# Mutating a minibinder against phosphoglycerate mutase

The target is phosphoglycerate mutase from Phycisphaerales.

Target sequence: MRPRCTYVRHAESSPDSNDHTRPLTPFGAKTARALGDRVRSTLGTPDLIFSSDAKRARSTADLLDLGRVLIRPELYLASADFLARFTQSLPQVEHVLVVAHNPGLAELLWRHDPKREHVPPASGFQLIWEVDDWLLTGVEPPSGWRQFSASGESDS

Starting binder sequence: MAEPRILSPELREKVIEQFAEFYREARERSPEAARGARETIEQVLARLRGVTWEEIEETLRNA

Every structure and effect described here is computed rather than measured.

## Round 1: Phe22Leu

With Phe22Leu, the predicted association with the target improves. Leucine, in the binder's first helix, packs against target Phe82, Arg85 and Phe86 just as phenylalanine did, so this patch apparently needs no aromatic partner.

The smaller side chain may let its neighbors settle: binder Glu21 now packs against target Arg85, Glu25 forms a salt bridge with it, and Arg29 hydrogen-bonds to the backbone of target Tyr76. Contacts with target Ser79, Gly138 and Val139 are lost. This variant becomes the baseline.

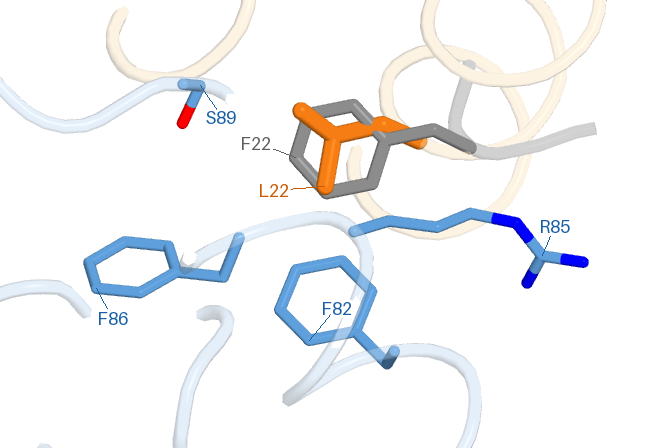
Phe22Leu beside target Phe82, Arg85 and Phe86, with the old side chain gray, the new one orange and target residues blue. Throughout, dashed lines are the polar contacts of just the one model drawn; only those that persist from model to model count as bonds in the text.

## Round 2: Gln18Glu and Gly36Ala

The predicted effect of Gln18Glu with Gly36Ala is strongly unfavorable, and no reliable complex emerges. In the baseline, Gln18 packs against target Arg85, while Gly36, in the second helix, grazes target Glu74. Glutamate should suit an arginine neighbor, whereas an added methyl group could crowd a close approach, but this round cannot separate the two. Neither is kept.

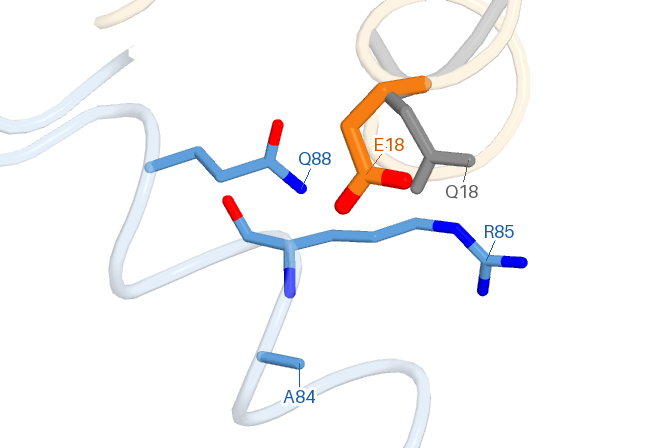
Gln18Glu overlaid on the baseline pose, near target Arg85 and Gln88.

## Round 3: Gln18Glu, Arg29Lys and Ala37Ser

With Gln18Glu, Arg29Lys and Ala37Ser in place, the binder is expected to engage the target better than the baseline does. Glu18 still packs against target Arg85, adding a salt bridge to it and a hydrogen bond to target Gln88. Lys29 keeps the bond to the target's Tyr76 backbone but shifts its packing from Tyr76 to Glu74. Ser37, like alanine, only brushes target Glu74, and binder Lys14 regains target Val139.

The new charge pair is an attractive explanation, though no mutation is isolated. Since Glu18 is tolerated here, suspicion for round 2 falls on Gly36Ala. All three mutations enter the baseline.

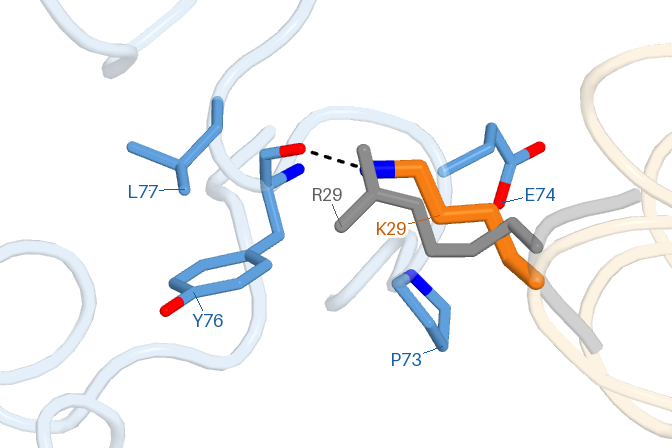
Arg29Lys near target Glu74 and Tyr76.

## Round 4: Phe19Met and Val44Leu

Together, Phe19Met and Val44Leu plausibly strengthen binding, according to the prediction. Phe19 packed against target Gln88 and Ser89; methionine retains only Ser89. In the second helix, residue 44 leaves target Ser89 for Leu135. The longer leucine thus finds a nonpolar partner, and flexible methionine may help accommodate it, although their contributions cannot be separated. Both are carried forward.

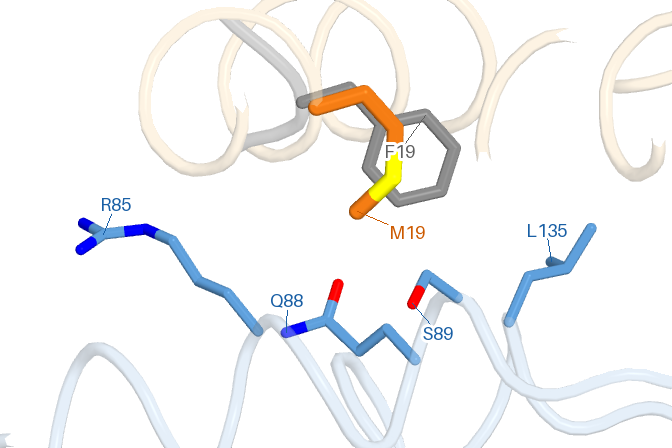
Phe19Met near target Gln88, Ser89 and Leu135.

## Round 5: Lys29Arg

Next to the baseline, the Lys29Arg variant is predicted to bind about equally well. Either side chain donates a hydrogen bond to the target's Tyr76 backbone, which suggests that both long, basic residues serve. A new contact between binder Glu32 and target Pro73 brings no clear benefit, and lysine stays.

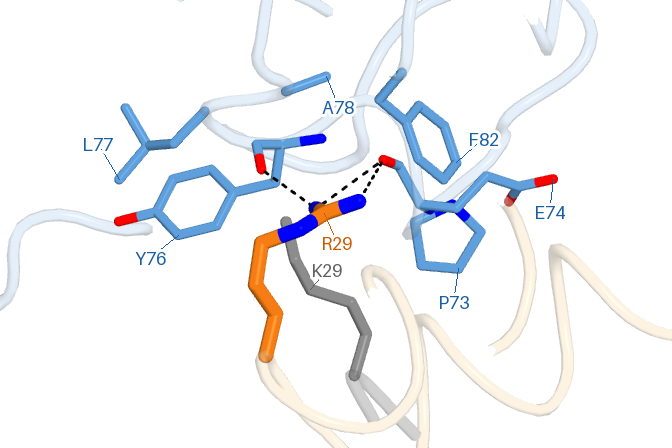
Lys29Arg near target Pro73, Glu74 and Tyr76.

## Round 6: Glu21Val, Glu25Gln and Arg47Lys

Combining Glu21Val, Glu25Gln and Arg47Lys gives a large loss in predicted affinity, with no dependable pose. Glu21 packed against target Arg85, and Glu25 formed a salt bridge with it that neutral glutamine cannot make. In the second helix, Arg47 engaged both target Gln92 and Asp133; lysine keeps the charge but has fewer ways to share hydrogen bonds. Any of these could matter, and the baseline stands.

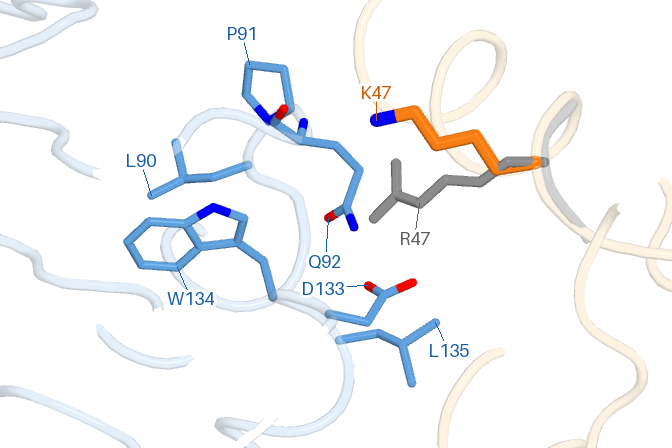
Arg47Lys overlaid on the baseline pose, near target Gln92 and Asp133.

## Round 7: Lys14His and Ala33Ile

With Lys14His and Ala33Ile, the modelled association deteriorates sharply and the binder's placement becomes uncertain. Lys14 lay against target Val139, and Ala33 against target Pro73 and Glu74. Histidine lacks lysine's long aliphatic stem, while branched isoleucine may overfill the space alanine occupied. Both are discarded.

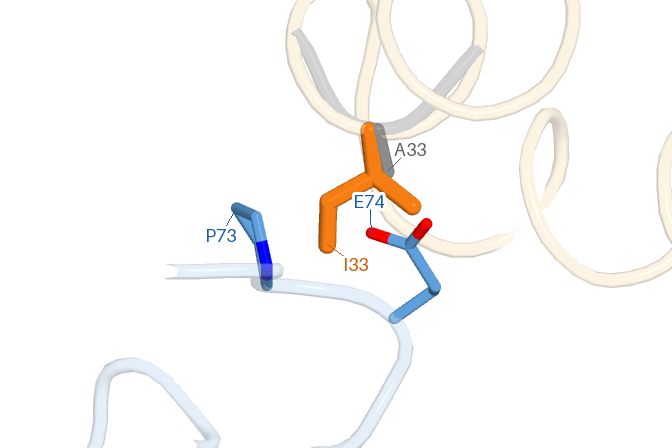
Ala33Ile overlaid on the baseline pose, beside target Pro73 and Glu74.

## Round 8: Leu7Trp, Ala33Gly and Leu44Met

The computed effect of Leu7Trp, Ala33Gly and Leu44Met is strongly unfavorable. Trp7, in the binder's opening loop, and Met44 both preserve packing on target Leu135, and binder Val15 joins them. Gly33, however, only skims target Pro73 and Glu74, where alanine packed. Removing that methyl group could loosen both the interface and the helix, but the contacts alone do not explain so large a drop. The baseline is unchanged.

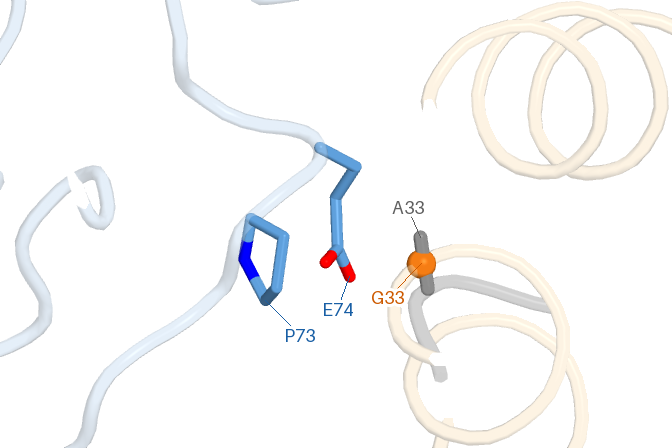
Ala33Gly beside target Pro73 and Glu74.

## Round 9: Gly36Ala, Ile56Val and Leu60Ala

With Gly36Ala, Ile56Val and Leu60Ala in place, predicted engagement is far worse, and no convincing pose remains. Gly36 now lies at the edge of contact with target Arg72. Ile56 and Leu60, in the third helix, have no consistent target partners, though shrinking them might weaken the binder's fold. Gly36Ala recurs from round 2, hinting at limited room there. None is retained.

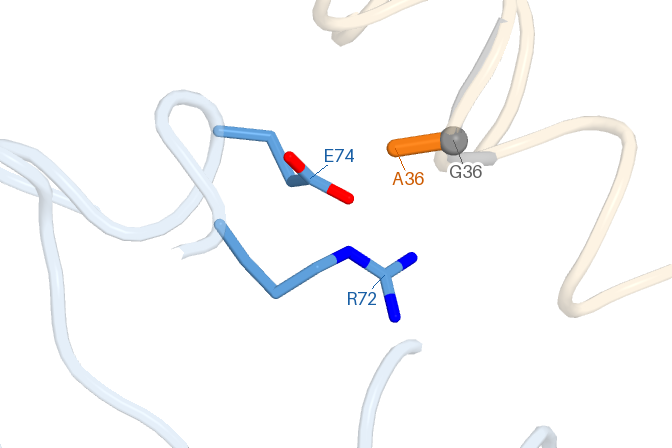
Gly36Ala overlaid on the baseline pose, near target Arg72 and Glu74.

## Round 10: Glu21Tyr, Glu25Leu and Ala26Lys

A binder carrying Glu21Tyr, Glu25Leu and Ala26Lys is expected to bind much worse, and has no well-defined placement. Leucine might preserve Glu25's packing on target Phe82, but two negative charges beside target Arg85 disappear. Ala26 packed against target Glu74, where lysine offers a complementary charge but may be too large. The set is dropped.

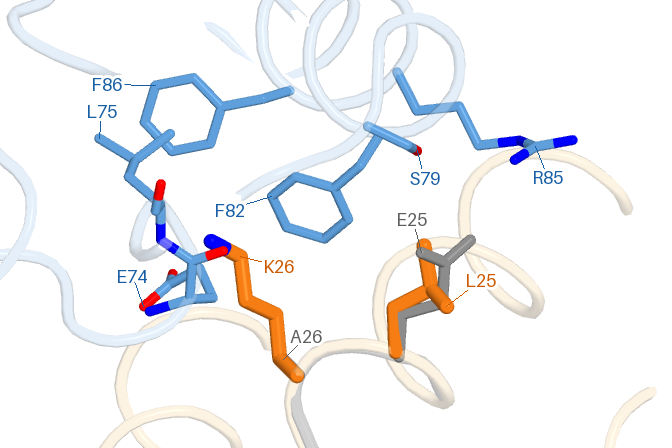
Glu25Leu and Ala26Lys overlaid on the baseline pose, near target Glu74, Phe82 and Arg85.

## Round 11: Arg5Gln, Leu11His and Lys14Glu

Next to the baseline, the Arg5Gln, Leu11His and Lys14Glu variant is predicted to bind far worse, without a trustworthy pose. Glutamine cannot replace the salt bridges from Arg5 to target Asp132 and Asp133. Leu11 and Lys14 packed on target Leu135 and Val139, respectively, and histidine and glutamate probably suit that nonpolar surface less well. The baseline stays.

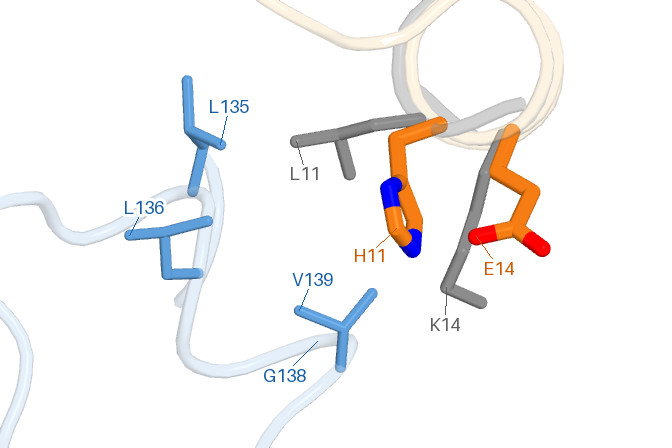
Leu11His and Lys14Glu overlaid on the baseline pose, near target Leu135 and Val139.

## Round 12: Leu11Ile

Leu11Ile brings essentially no change in predicted affinity. Isoleucine gives up leucine's packing on target Leu135 and makes only glancing contact with target Val139. That packing therefore seems dispensable, perhaps because binder Leu7, Leu44 and Leu48 also cover Leu135. Leucine is retained.

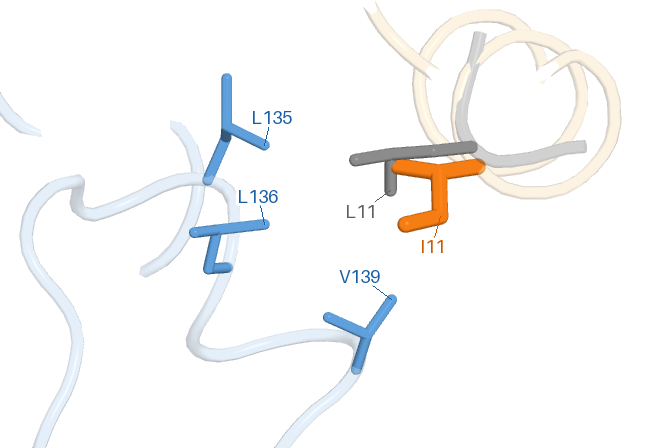
Leu11Ile near target Leu135 and Val139.

## Round 13: Glu18Thr, Ala26Lys and Gly36Glu

With Glu18Thr, Ala26Lys and Gly36Glu, the predicted association deteriorates greatly, leaving no credible complex. Short, neutral threonine cannot reproduce Glu18's salt bridge to target Arg85 and may not reach target Gln88. The other mutations put long side chains where small residues approached target Glu74 and Arg72. Lost pairing and crowding are both possible causes, and none of the three is adopted.

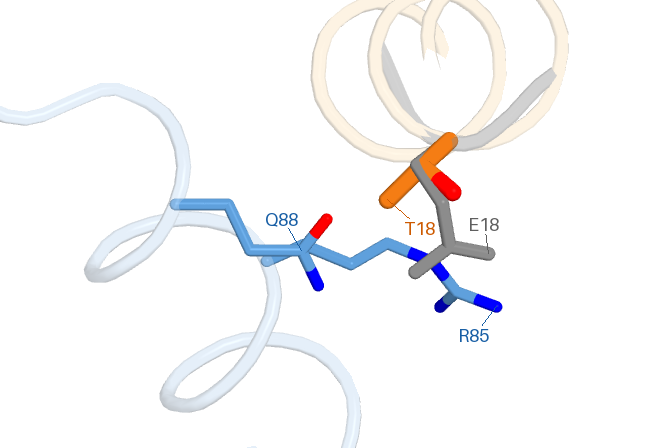
Glu18Thr overlaid on the baseline pose, near target Arg85 and Gln88.

## Round 14: Glu21Tyr, Ala26Ile and Lys29Asn

The modelled effect of Glu21Tyr, Ala26Ile and Lys29Asn is highly unfavorable, and the pose is unresolved. Tyrosine removes an acid beside target Arg85, isoleucine adds bulk against target Glu74, and asparagine may be too short for Lys29's bond to the target's Tyr76 backbone. Both larger residues tried at position 26 accompany losses, though never alone. The baseline holds.

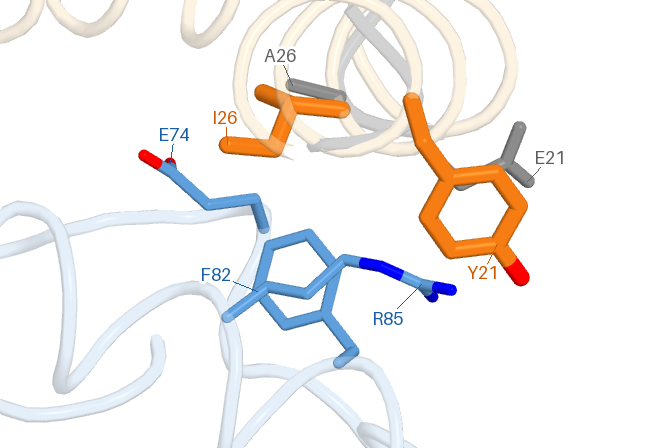
Glu21Tyr and Ala26Ile overlaid on the baseline pose, near target Glu74, Phe82 and Arg85.

## Round 15: Lys14Thr, Lys29Asn and Leu44Ser

With Lys14Thr, Lys29Asn and Leu44Ser in place, the target is predicted to be engaged far less well, in no reliable orientation. All three shorten side chains that reached the target, at Val139, Tyr76 and Leu135 respectively. Polar serine seems an especially poor partner for a leucine, but its share of the loss is unknown. These mutations are set aside.

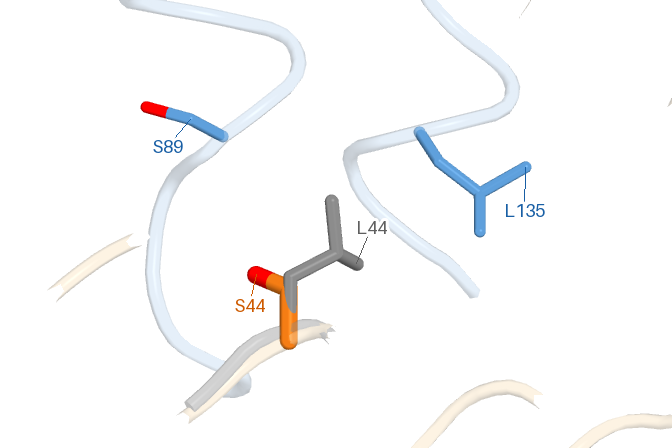
Leu44Ser overlaid on the baseline pose, near target Ser89 and Leu135.

## Round 16: Thr40Glu

On its own, Thr40Glu is expected to weaken binding severely, and it yields no dependable pose. Thr40, in the second helix, hydrogen-bonds to target Arg72 and packs against target Ser89. Glutamate might seem a natural partner for arginine, but the site probably lacks room for a longer, charged side chain. Threonine stays.

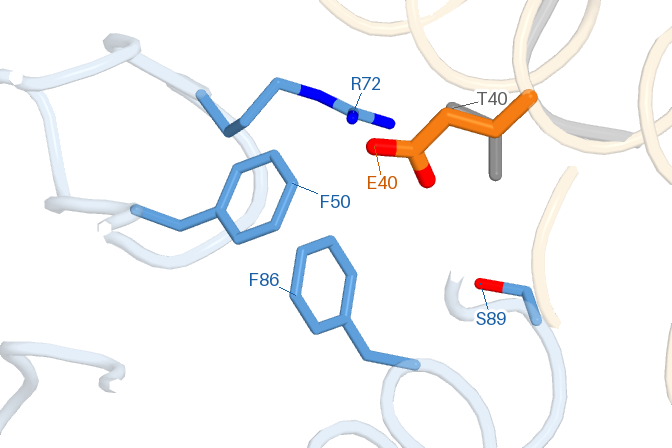
Thr40Glu overlaid on the baseline pose, near target Arg72, Phe86 and Ser89.

## Round 17: Glu21Ala and Lys29Arg

Next to the baseline, the Glu21Ala and Lys29Arg variant is predicted to bind far worse, with its placement uncertain. Lys29Arg alone made little difference in round 5, which points to Glu21Ala, at least in this pairing. Alanine presumably loses Glu21's packing on target Arg85, along with a favorable nearby charge. Every variant replacing Glu21 fares poorly, consistent with this reading. Neither mutation is kept.

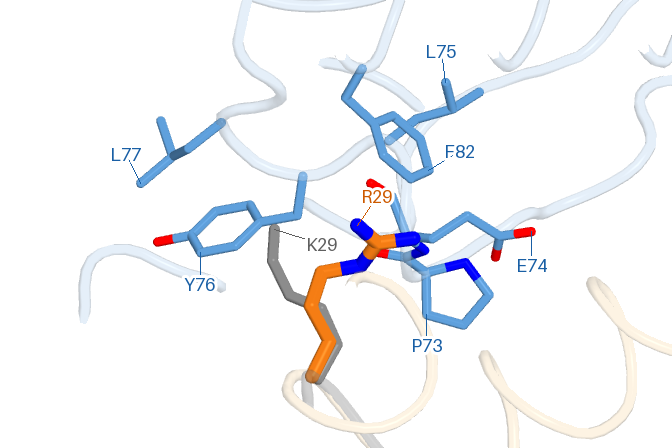
Lys29Arg overlaid on the baseline pose, near target Glu74 and Tyr76.

## The resulting design

The best design is that of round 4, carrying Gln18Glu, Phe19Met, Phe22Leu, Arg29Lys, Ala37Ser and Val44Leu. It is predicted to bind far better than the starting binder, with a confidently modelled interface.

Final binder sequence: MAEPRILSPELREKVIEEMAELYREAREKSPEAARGSRETIEQLLARLRGVTWEEIEETLRNA

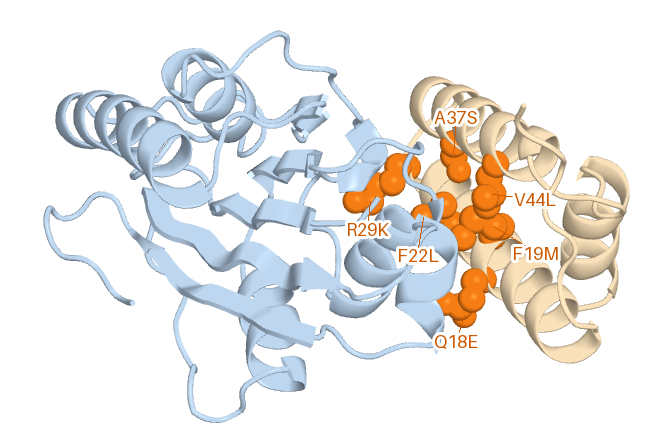
The whole final complex, with the target pale blue, the binder pale orange and side chains that differ from the start as orange spheres.

## What this target wants from a binder

The predictions favor leucine at binder position 22, against target Phe82, Arg85 and Phe86, with glutamates at 18, 21 and 25 around that arginine. They also favor nonpolar cover for target Leu135 from binder leucines 7, 44 and 48, with leucine or isoleucine at 11 and methionine at 19 against target Ser89.

Long, basic binder residues complete the modelled interface: arginines 5 and 47 at the target's Asp132 and Asp133 patch, Lys14 along target Val139, and lysine or arginine at 29 for the target's Tyr76 backbone. Near target Arg72, Pro73 and Glu74, the favored binder residues are compact: Ala26, Ala33, Gly36 and Thr40.

The predictions argue against enlarging those compact residues, trimming Ala33 to glycine, removing the acids around target Arg85, or placing polar groups against target Leu135. The evidence is most direct for Leu22 and Thr40, followed by Glu21; most other preferences are inferred from mutations made together.